Interviewer: The target is an Ig-like domain-containing protein with this sequence: MTCRLWIIQILTLFLCHKDVWCLKSVILTLEPAVVQRYHYCTLMCNYDLEGAPLYTVKWYRGLHEFYRYTPNEYPNTKIFPIGGITVDVNHSNSTQVVLRNVEFNLSGNFSCEVTTEEGFSTGYDTKTMLVVQLPEEPPTISVSSEPLDYGDVLRANCSSPPSRPPATLKFILNNRTVAKSETIITKKSQEMLWSDLYLELPLSEVHFNGGRLILRCEAQIADMYLEYAELRLDSVRDPVPERVSAVDRASRILDLTLVQWIIIIATILQNS

The starting design is a 68-residue minibinder: NEKEERIERYRKMLENLQELIQYLINELRQMKKNGASEEDIQIVLEMLIDAMKEYQEILLELIIKEDQ

A model of the two together, with the target as the first chain:
Amino acid sequence: MTCRLWIIQILTLFLCHKDVWCLKSVILTLEPAVVQRYHYCTLMCNYDLEGAPLYTVKWYRGLHEFYRYTPNEYPNTKIFPIGGITVDVNHSNSTQVVLRNVEFNLSGNFSCEVTTEEGFSTGYDTKTMLVVQLPEEPPTISVSSEPLDYGDVLRANCSSPPSRPPATLKFILNNRTVAKSETIITKKSQEMLWSDLYLELPLSEVHFNGGRLILRCEAQIADMYLEYAELRLDSVRDPVPERVSAVDRASRILDLTLVQWIIIIATILQNS
Amino acid sequence: NEKEERIERYRKMLENLQELIQYLINELRQMKKNGASEEDIQIVLEMLIDAMKEYQEILLELIIKEDQ
């Protein structure tokens, strides 16, 4: 018996890393990672045991375990109460946990930890959830006067409905960013605060593309929420009104956000 | 070796929180600059405080566990 275990350990050493050889591919996925308050989030833990039998999967909020699956125990599922976490037991199993009715205090780390039965090899992954109140609708654009020509001043406002945190707005005219900062938080009614961005831009020939003026406003919360409005402005030089189609996919840009979060953290460490 | 893996896990958690904390700080700065209500500022401030408490908890655990 001891000789067989020793041989297995040697082979594992030659084929894989020691403690992480069988479980390097533990991946936690949050769907969604940016969660509307009071909605639900699915925490999916994907792993490849490479033939080893599963001992347990543990799920953590920060350092605190709140859900455990152990196939050889009865019952095979345990929940450990943590304030603000409500597990949807009926939709939770060995590879996913569903949290419902999420609150702002759930913003932070979630982890899954997978342990194999042989050798108790352990792998884990950690992701950040951000709980927000998203805008109920995409931003809207209003323009003060049309038609527009060279030398006219483009005056526009972009408005995003209330959100927590407030959306960051920018204007893009014919694929050029023309206003990016100074989003203003405006109380409009019922003590609700909207995000507003004002544009005042003297127009010249370089702003027109084939006589067309296509104005876009983007509303962004963190690196994962992106919605937009787009408007073809009435231009005296426009030969034919035309819908803009090529940028409608922009809402899918943002899954690079984890890399950007890491860069922000590194900047904080260097600046501290 | 188990200790080294735990340290790397906590380090990753701290990195994630630093990103979140910086994001929330930047949002609070924008809100204050733009005259957001104290109620909205308080909500985002509570999110920041909670993230900082988690950071402190993990950092203390890292220091204690490393010393055994």

Where is the site?

Designer: It spans target strands carrying Arg61, Asn109, Tyr124 and Thr126, and loops including Arg164 to Pro166 and Glu182 to Lys188. The binder, where all changes are made, has two helices and starts without a reliable docked position. Every structure and binding effect here is a computed prediction, not a measurement.

Interviewer: What happens with p.Leu24Phe and p.Asp40Glu?

Designer: The design is a far better predicted binder and becomes the baseline. Phe24, on helix 1, rests against target Leu130. Glu40, on helix 2, hydrogen-bonds to target Thr186 and the backbone of Lys187 and Lys188. Its extra reach may help anchor that loop, though either change could account for the gain.

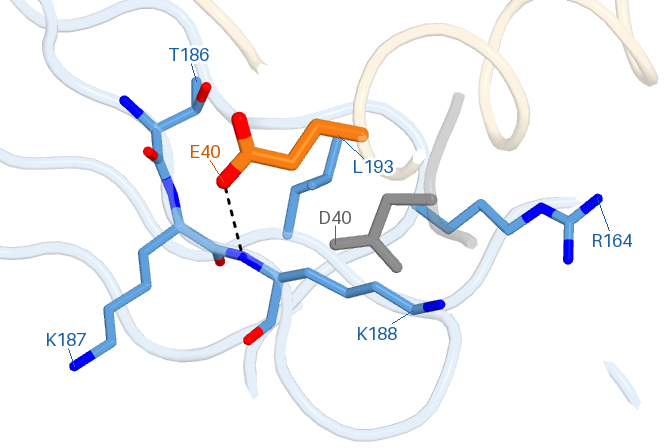
Binder change p.Asp40Glu near target Thr186, Lys187 and Lys188, with the old side chain gray, the new one orange and target residues blue. Here and below, any dashes link polar atoms that lie close in one sampled model; the discussion ignores those that don't recur across predictions.

Interviewer: And p.Arg9Phe with p.Glu40Asp?

Designer: They are predicted to weaken binding, so the baseline stays. On helix 1, Phe9 lies against target Ser111, Tyr124 and Thr126 but gives up arginine's salt bridge to target Glu113, which binder Arg6 takes over as the binder shifts. Asp40 touches only target Leu193, and seems too short for the loop hydrogen bonds.

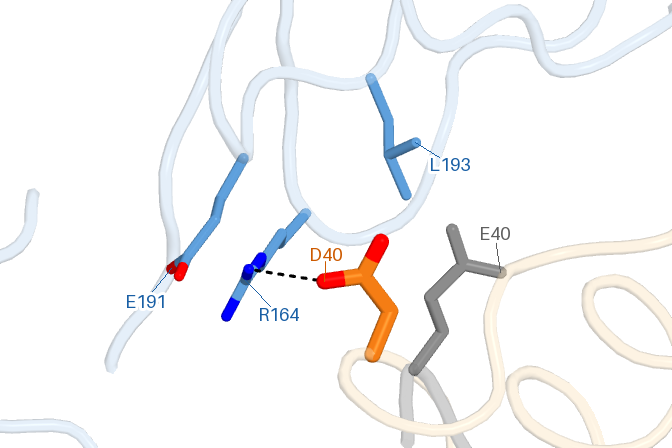
Binder change p.Glu40Asp near target Arg164, Glu191 and Leu193, with the old binder laid onto the new pose.

Interviewer: What about p.Glu8Ile and p.Asn34Thr, both on helix 1?

Designer: This is a much poorer predicted binder, and we drop it. Glu8 only grazes target Tyr124, and Ile8 finds no lasting partner. Asn34 hydrogen-bonds to the target backbone at Ser181 and Ile184, whereas Thr34 merely leans on Ile184. Losing the amide plausibly loosens this end, and binder Glu46 also loses its salt bridge to target Arg164.

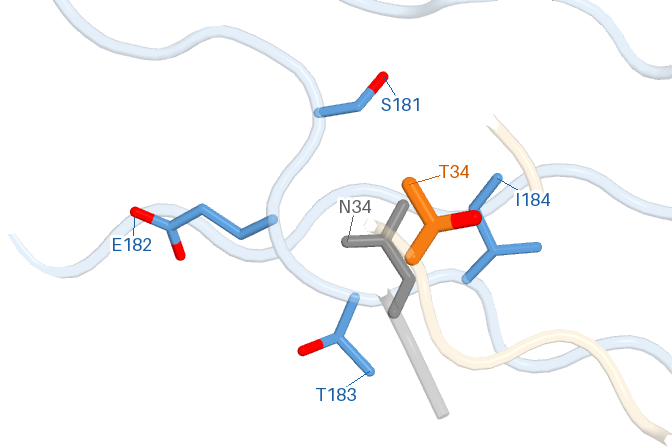
Binder change p.Asn34Thr beside target Ser181, Thr183 and Ile184.

Interviewer: What does p.Glu57Asp do alone?

Designer: It is predicted to weaken binding sharply, so Glu57 stays. This helix 2 glutamate lies against target Leu63 and His64 and hydrogen-bonds to the histidine. Aspartate hardly reaches Leu63, and the binder moves. The charge is unchanged, which points to side-chain length.

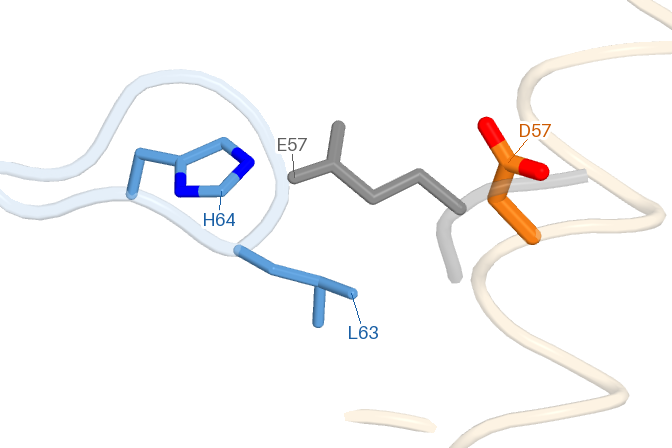
Binder change p.Glu57Asp beside target Leu63 and His64.

Interviewer: How do p.Glu5Lys and p.Gln30Ala fare?

Designer: They are predicted to strengthen binding, and both join the baseline. On helix 1, Glu5 skims target Tyr124, while Lys5 hydrogen-bonds to the target's Thr122 backbone. Gln30 only brushes target Ser181, but Ala30 settles against target Thr183 and Ile184, forming a backbone-to-backbone hydrogen bond with the latter. A small side chain may let that loop approach, since binder Met31 and Asn34 gain contacts there too.

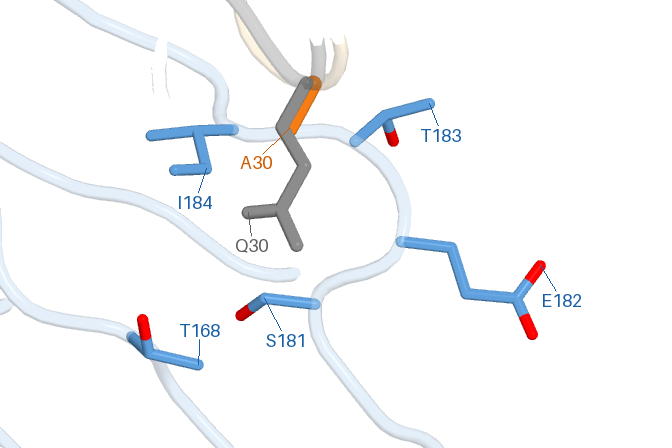
Binder change p.Gln30Ala beside target Ser181, Thr183 and Ile184.

Interviewer: What follows from p.Phe24Asn and p.Glu40Gln?

Designer: A poorer predicted binder, which we set aside. Asn24 loses phenylalanine's light touch on target Leu130 and Pro165. Gln40 leaves target Thr186 and Lys188, hydrogen-bonding instead to Ser195 and the Ala167 backbone as the binder shifts. Glutamine matches glutamate's length, so charge may matter too.

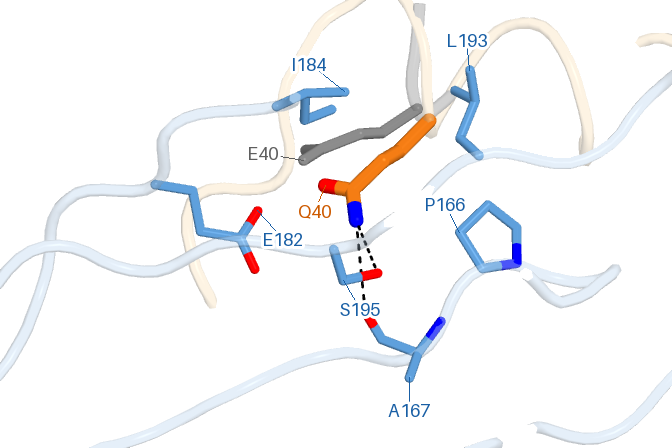
Binder change p.Glu40Gln near target Pro166, Ala167, Ile184 and Ser195, with the old binder laid onto the new pose.

Interviewer: Suppose we make p.Lys5Gln and p.Arg9Leu.

Designer: The pair is predicted to weaken binding and is not kept. Gln5 rests on target Tyr124 but lacks lysine's hydrogen bond to the Thr122 backbone. Leu9 adds target Thr126 to arginine's contact with Tyr124. That extra packing may not make up for the lost bond and for binder Ala30 and Met31 slipping off their target loop.

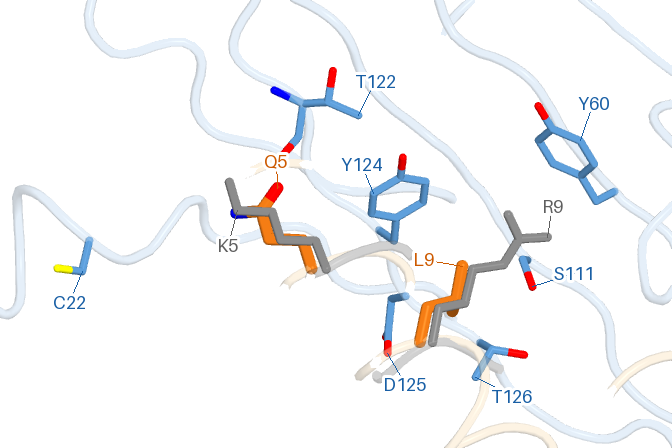
Binder changes p.Arg9Leu and p.Lys5Gln near target Thr122, Tyr124 and Thr126.

Interviewer: And p.Val44Phe with p.Met47Asp, on helix 2?

Designer: The design is a far poorer predicted binder, so both are discarded. In the baseline, Val44 sits against target Pro166, and Met47 against target Arg164 and Pro165. The variant has no reliable placement. A bulky ring could crowd this patch, and a carboxylate could be costly to bury beside proline.

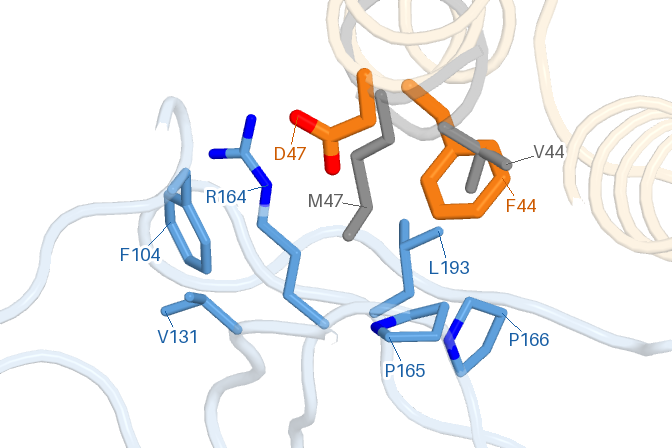
Binder changes p.Met47Asp and p.Val44Phe near target Arg164, Pro165 and Pro166, with the variant laid onto the earlier design's pose.

Interviewer: What comes of p.Glu27Asp and p.Glu54Lys?

Designer: They are predicted to weaken binding greatly, and the baseline holds. Glu27, on helix 1, hydrogen-bonds to target Thr168. Glu54, on helix 2, forms a salt bridge with target Arg61 and hydrogen-bonds to Asn109's side chain and backbone. The variant has no dependable docking. Lysine facing arginine is a likely cause, though the shorter Asp27 could contribute.

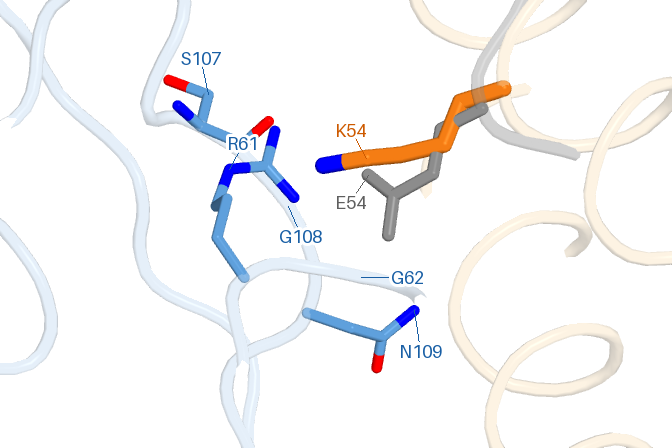
Binder change p.Glu54Lys near target Arg61 and Asn109, with the variant laid onto the earlier design's pose.

Interviewer: How about p.Glu2Met and p.Glu46Asp?

Designer: That gives a poorer predicted binder, also left behind. At the start of helix 1, Met2 lies against target Thr122, which glutamate only grazes. On helix 2, Asp46 loses glutamate's salt bridge to target Arg164, probably for lack of reach. Binder Ala30, Met31 and Asn34 lose loop contacts too.

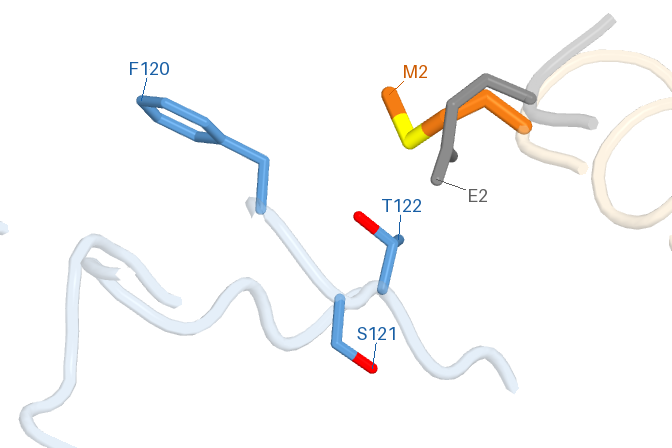
Binder change p.Glu2Met beside target Phe120, Ser121 and Thr122.

Interviewer: What is the effect of p.Ala36Glu and p.Ile43Met?

Designer: They are predicted to weaken binding severely, and neither stays. Ala36, in the loop between the helices, just brushes target Thr186. Ile43, on helix 2, nestles among target Arg164, Lys188, Glu191 and Leu193, whose side chains all offer hydrocarbon surface. Its branched shape may fit better than flexible methionine, but the variant has no reliable placement to show this.

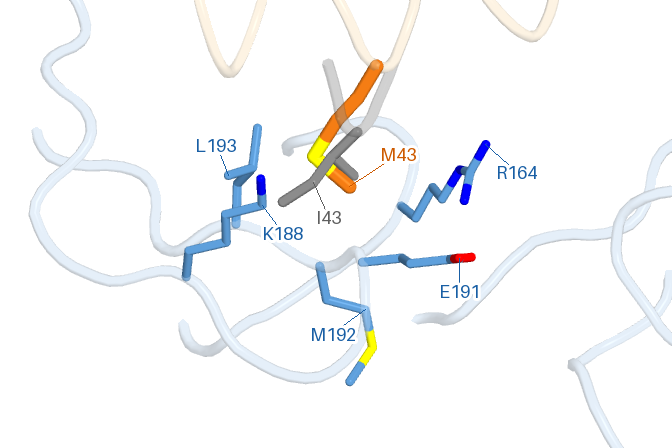
Binder change p.Ile43Met among target Arg164, Lys188, Glu191 and Leu193.

Interviewer: And p.Ile43Gln together with p.Glu54Tyr?

Designer: This is a much poorer predicted binder, so the baseline stands. Again no docking is dependable. Glutamine puts a polar amide in isoleucine's niche, and tyrosine cannot replace the salt bridge to target Arg61. Either loss might be enough.

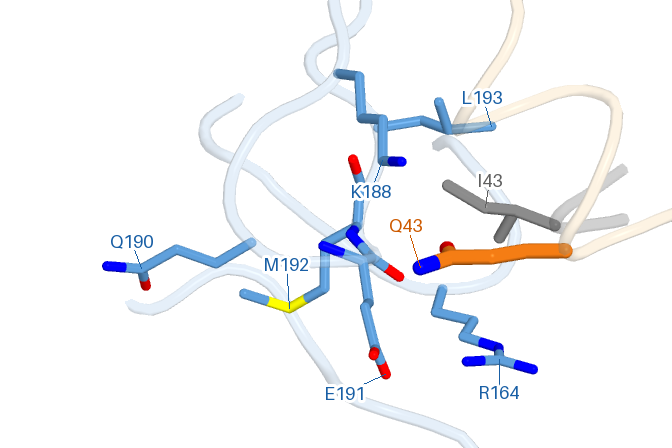
Binder change p.Ile43Gln near target Arg164, Lys188, Glu191 and Leu193, with the variant laid onto the earlier design's pose.

Interviewer: Where do p.Glu2Ala and p.Ala36Phe lead?

Designer: To a far poorer predicted binder, which we drop. Ala2 loses glutamate's faint contact with target Phe120 and Thr122. Phe36 reaches target Pro166 and Ile185, but the binder shifts, and its Tyr23, Ala30 and Met31 lose contacts. A larger residue in the binder's loop may disturb the fit nearby.

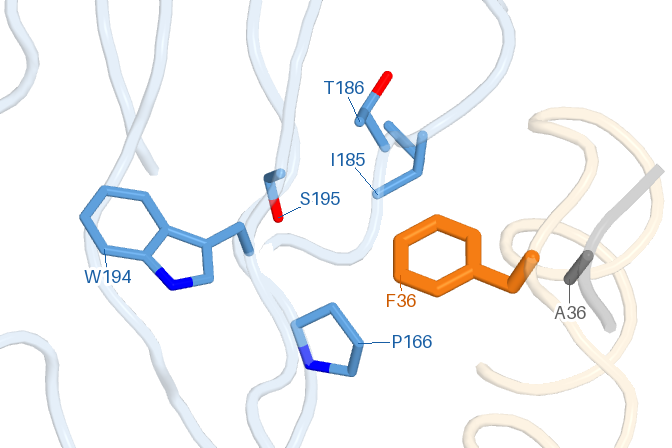
Binder change p.Ala36Phe near target Pro166, Ile185 and Thr186.

Interviewer: What about p.Glu2Val with p.Lys33Gln?

Designer: These are predicted to weaken binding and are not carried forward. Neither new residue holds a target contact, whereas Lys33, late in helix 1, lies against target Thr183. Its long chain may help steady that loop, since binder Ala30, Met31 and Asn34 also lose contacts as the binder moves.

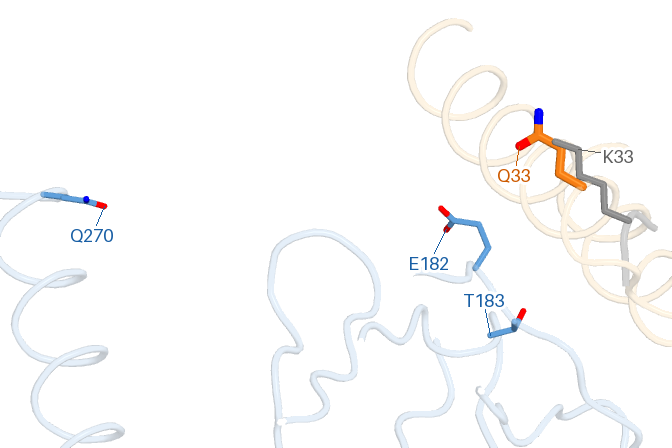
Binder change p.Lys33Gln beside target Glu182 and Thr183.

Interviewer: How do p.Met13His and p.Glu40Ser turn out?

Designer: They are predicted to weaken binding substantially, leaving the baseline in place. Met13, on helix 1, fits against target Gly62, Asn109 and Thr126. His13 adds hydrogen bonds to target Asn109, Ser111, Tyr124 and Thr126, but Ser40 loses the bonds to target Thr186 and Lys188 and touches only Pro166. The binder shifts. New hydrogen bonds need not pay off, as polar groups must shed water to form them.

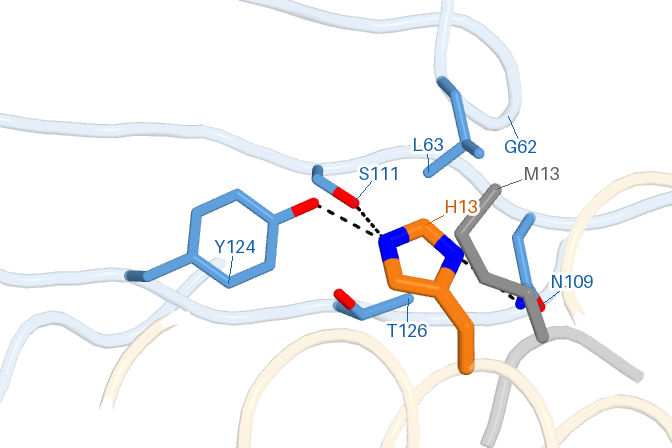
Binder change p.Met13His among target Gly62, Asn109, Ser111, Tyr124 and Thr126.

Interviewer: And p.Arg9His with p.Leu17Asn?

Designer: The design is a better predicted binder and becomes the baseline. His9 lies against target Thr126 as well as Tyr124. Further along helix 1, Asn17 hydrogen-bonds to target Asn109, which leucine hardly touches. The binder shifts, and its Glu2 and Lys5 gain hydrogen bonds to target Thr122 and Ser121, respectively. Phe9 and Leu9 also reach Tyr124 and Thr126 in poorer designs, so that packing alone is an unlikely explanation.

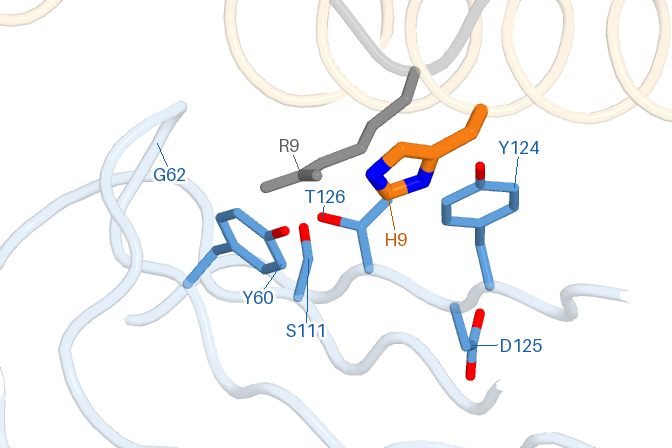
Binder change p.Arg9His near target Ser111, Tyr124 and Thr126.

Interviewer: What does p.Glu27Ile do alone?

Designer: It is predicted to strengthen binding, and we keep it. In the baseline, Glu27 now only skims target Pro166, Thr168 and Ala222. Ile27 presses against target Pro165 and Pro166, whose nonpolar rings probably suit a hydrocarbon better than an acid. As the binder resettles, its Tyr23 regains contact with target Pro165 and a hydrogen bond to the Ala222 backbone.

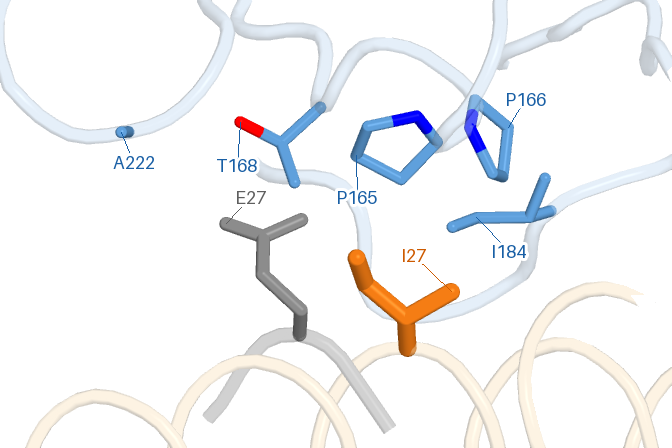
Binder change p.Glu27Ile near target Pro165, Pro166, Thr168 and Ala222.

Interviewer: And p.Tyr10Trp?

Designer: Predicted binding is essentially unchanged, so Tyr10 stays. Either ring on helix 1 rests against target Leu63, and the larger one finds no additional partner.

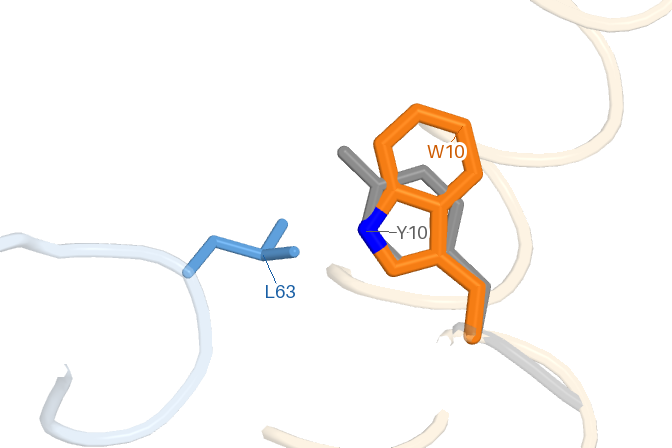
Binder change p.Tyr10Trp beside target Leu63, with the old binder laid onto the new pose.

Interviewer: Which design is best overall?

Designer: The one combining p.Glu5Lys, p.Arg9His, p.Leu17Asn, p.Leu24Phe, p.Glu27Ile, p.Gln30Ala and p.Asp40Glu. It is a far better predicted binder than the start, with a confidently modelled interface: NEKEKRIEHYRKMLENNQELIQYFINILRAMKKNGASEEEIQIVLEMLIDAMKEYQEILLELIIKEDQ

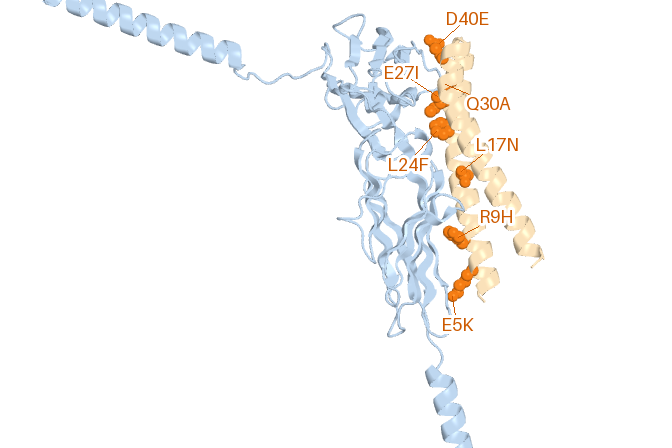
The whole final complex, with the target pale blue, the binder pale orange and side chains that differ from the start as orange spheres.

Interviewer: What does this target want from a binder?

Designer: The predictions favor nonpolar side chains over the target's Pro165 and Pro166, supplied by binder Tyr23, Phe24, Ile27 and Met47, with Ile43 beside target Leu193. They favor long acids at binder positions 40, for target Thr186 and Lys188; 54, for target Arg61 and Asn109; and 57, near target Leu63. Along the target's strands, they favor hydrogen bonding from binder Lys5 and Asn17, with His9 and Met13 packed alongside. Near target Ile184, they favor a small residue at binder position 30 and an amide at 34.

They disfavor shortening the binder's glutamates at 40, 46 or 57, removing the negative charge at 54, putting polar residues at 43 or 47, and adding bulk at 36 or 44. The predicted cases for Ile27 and Glu57 are firmest, because each rests on a single change, while the others are inferred from paired changes or contacts.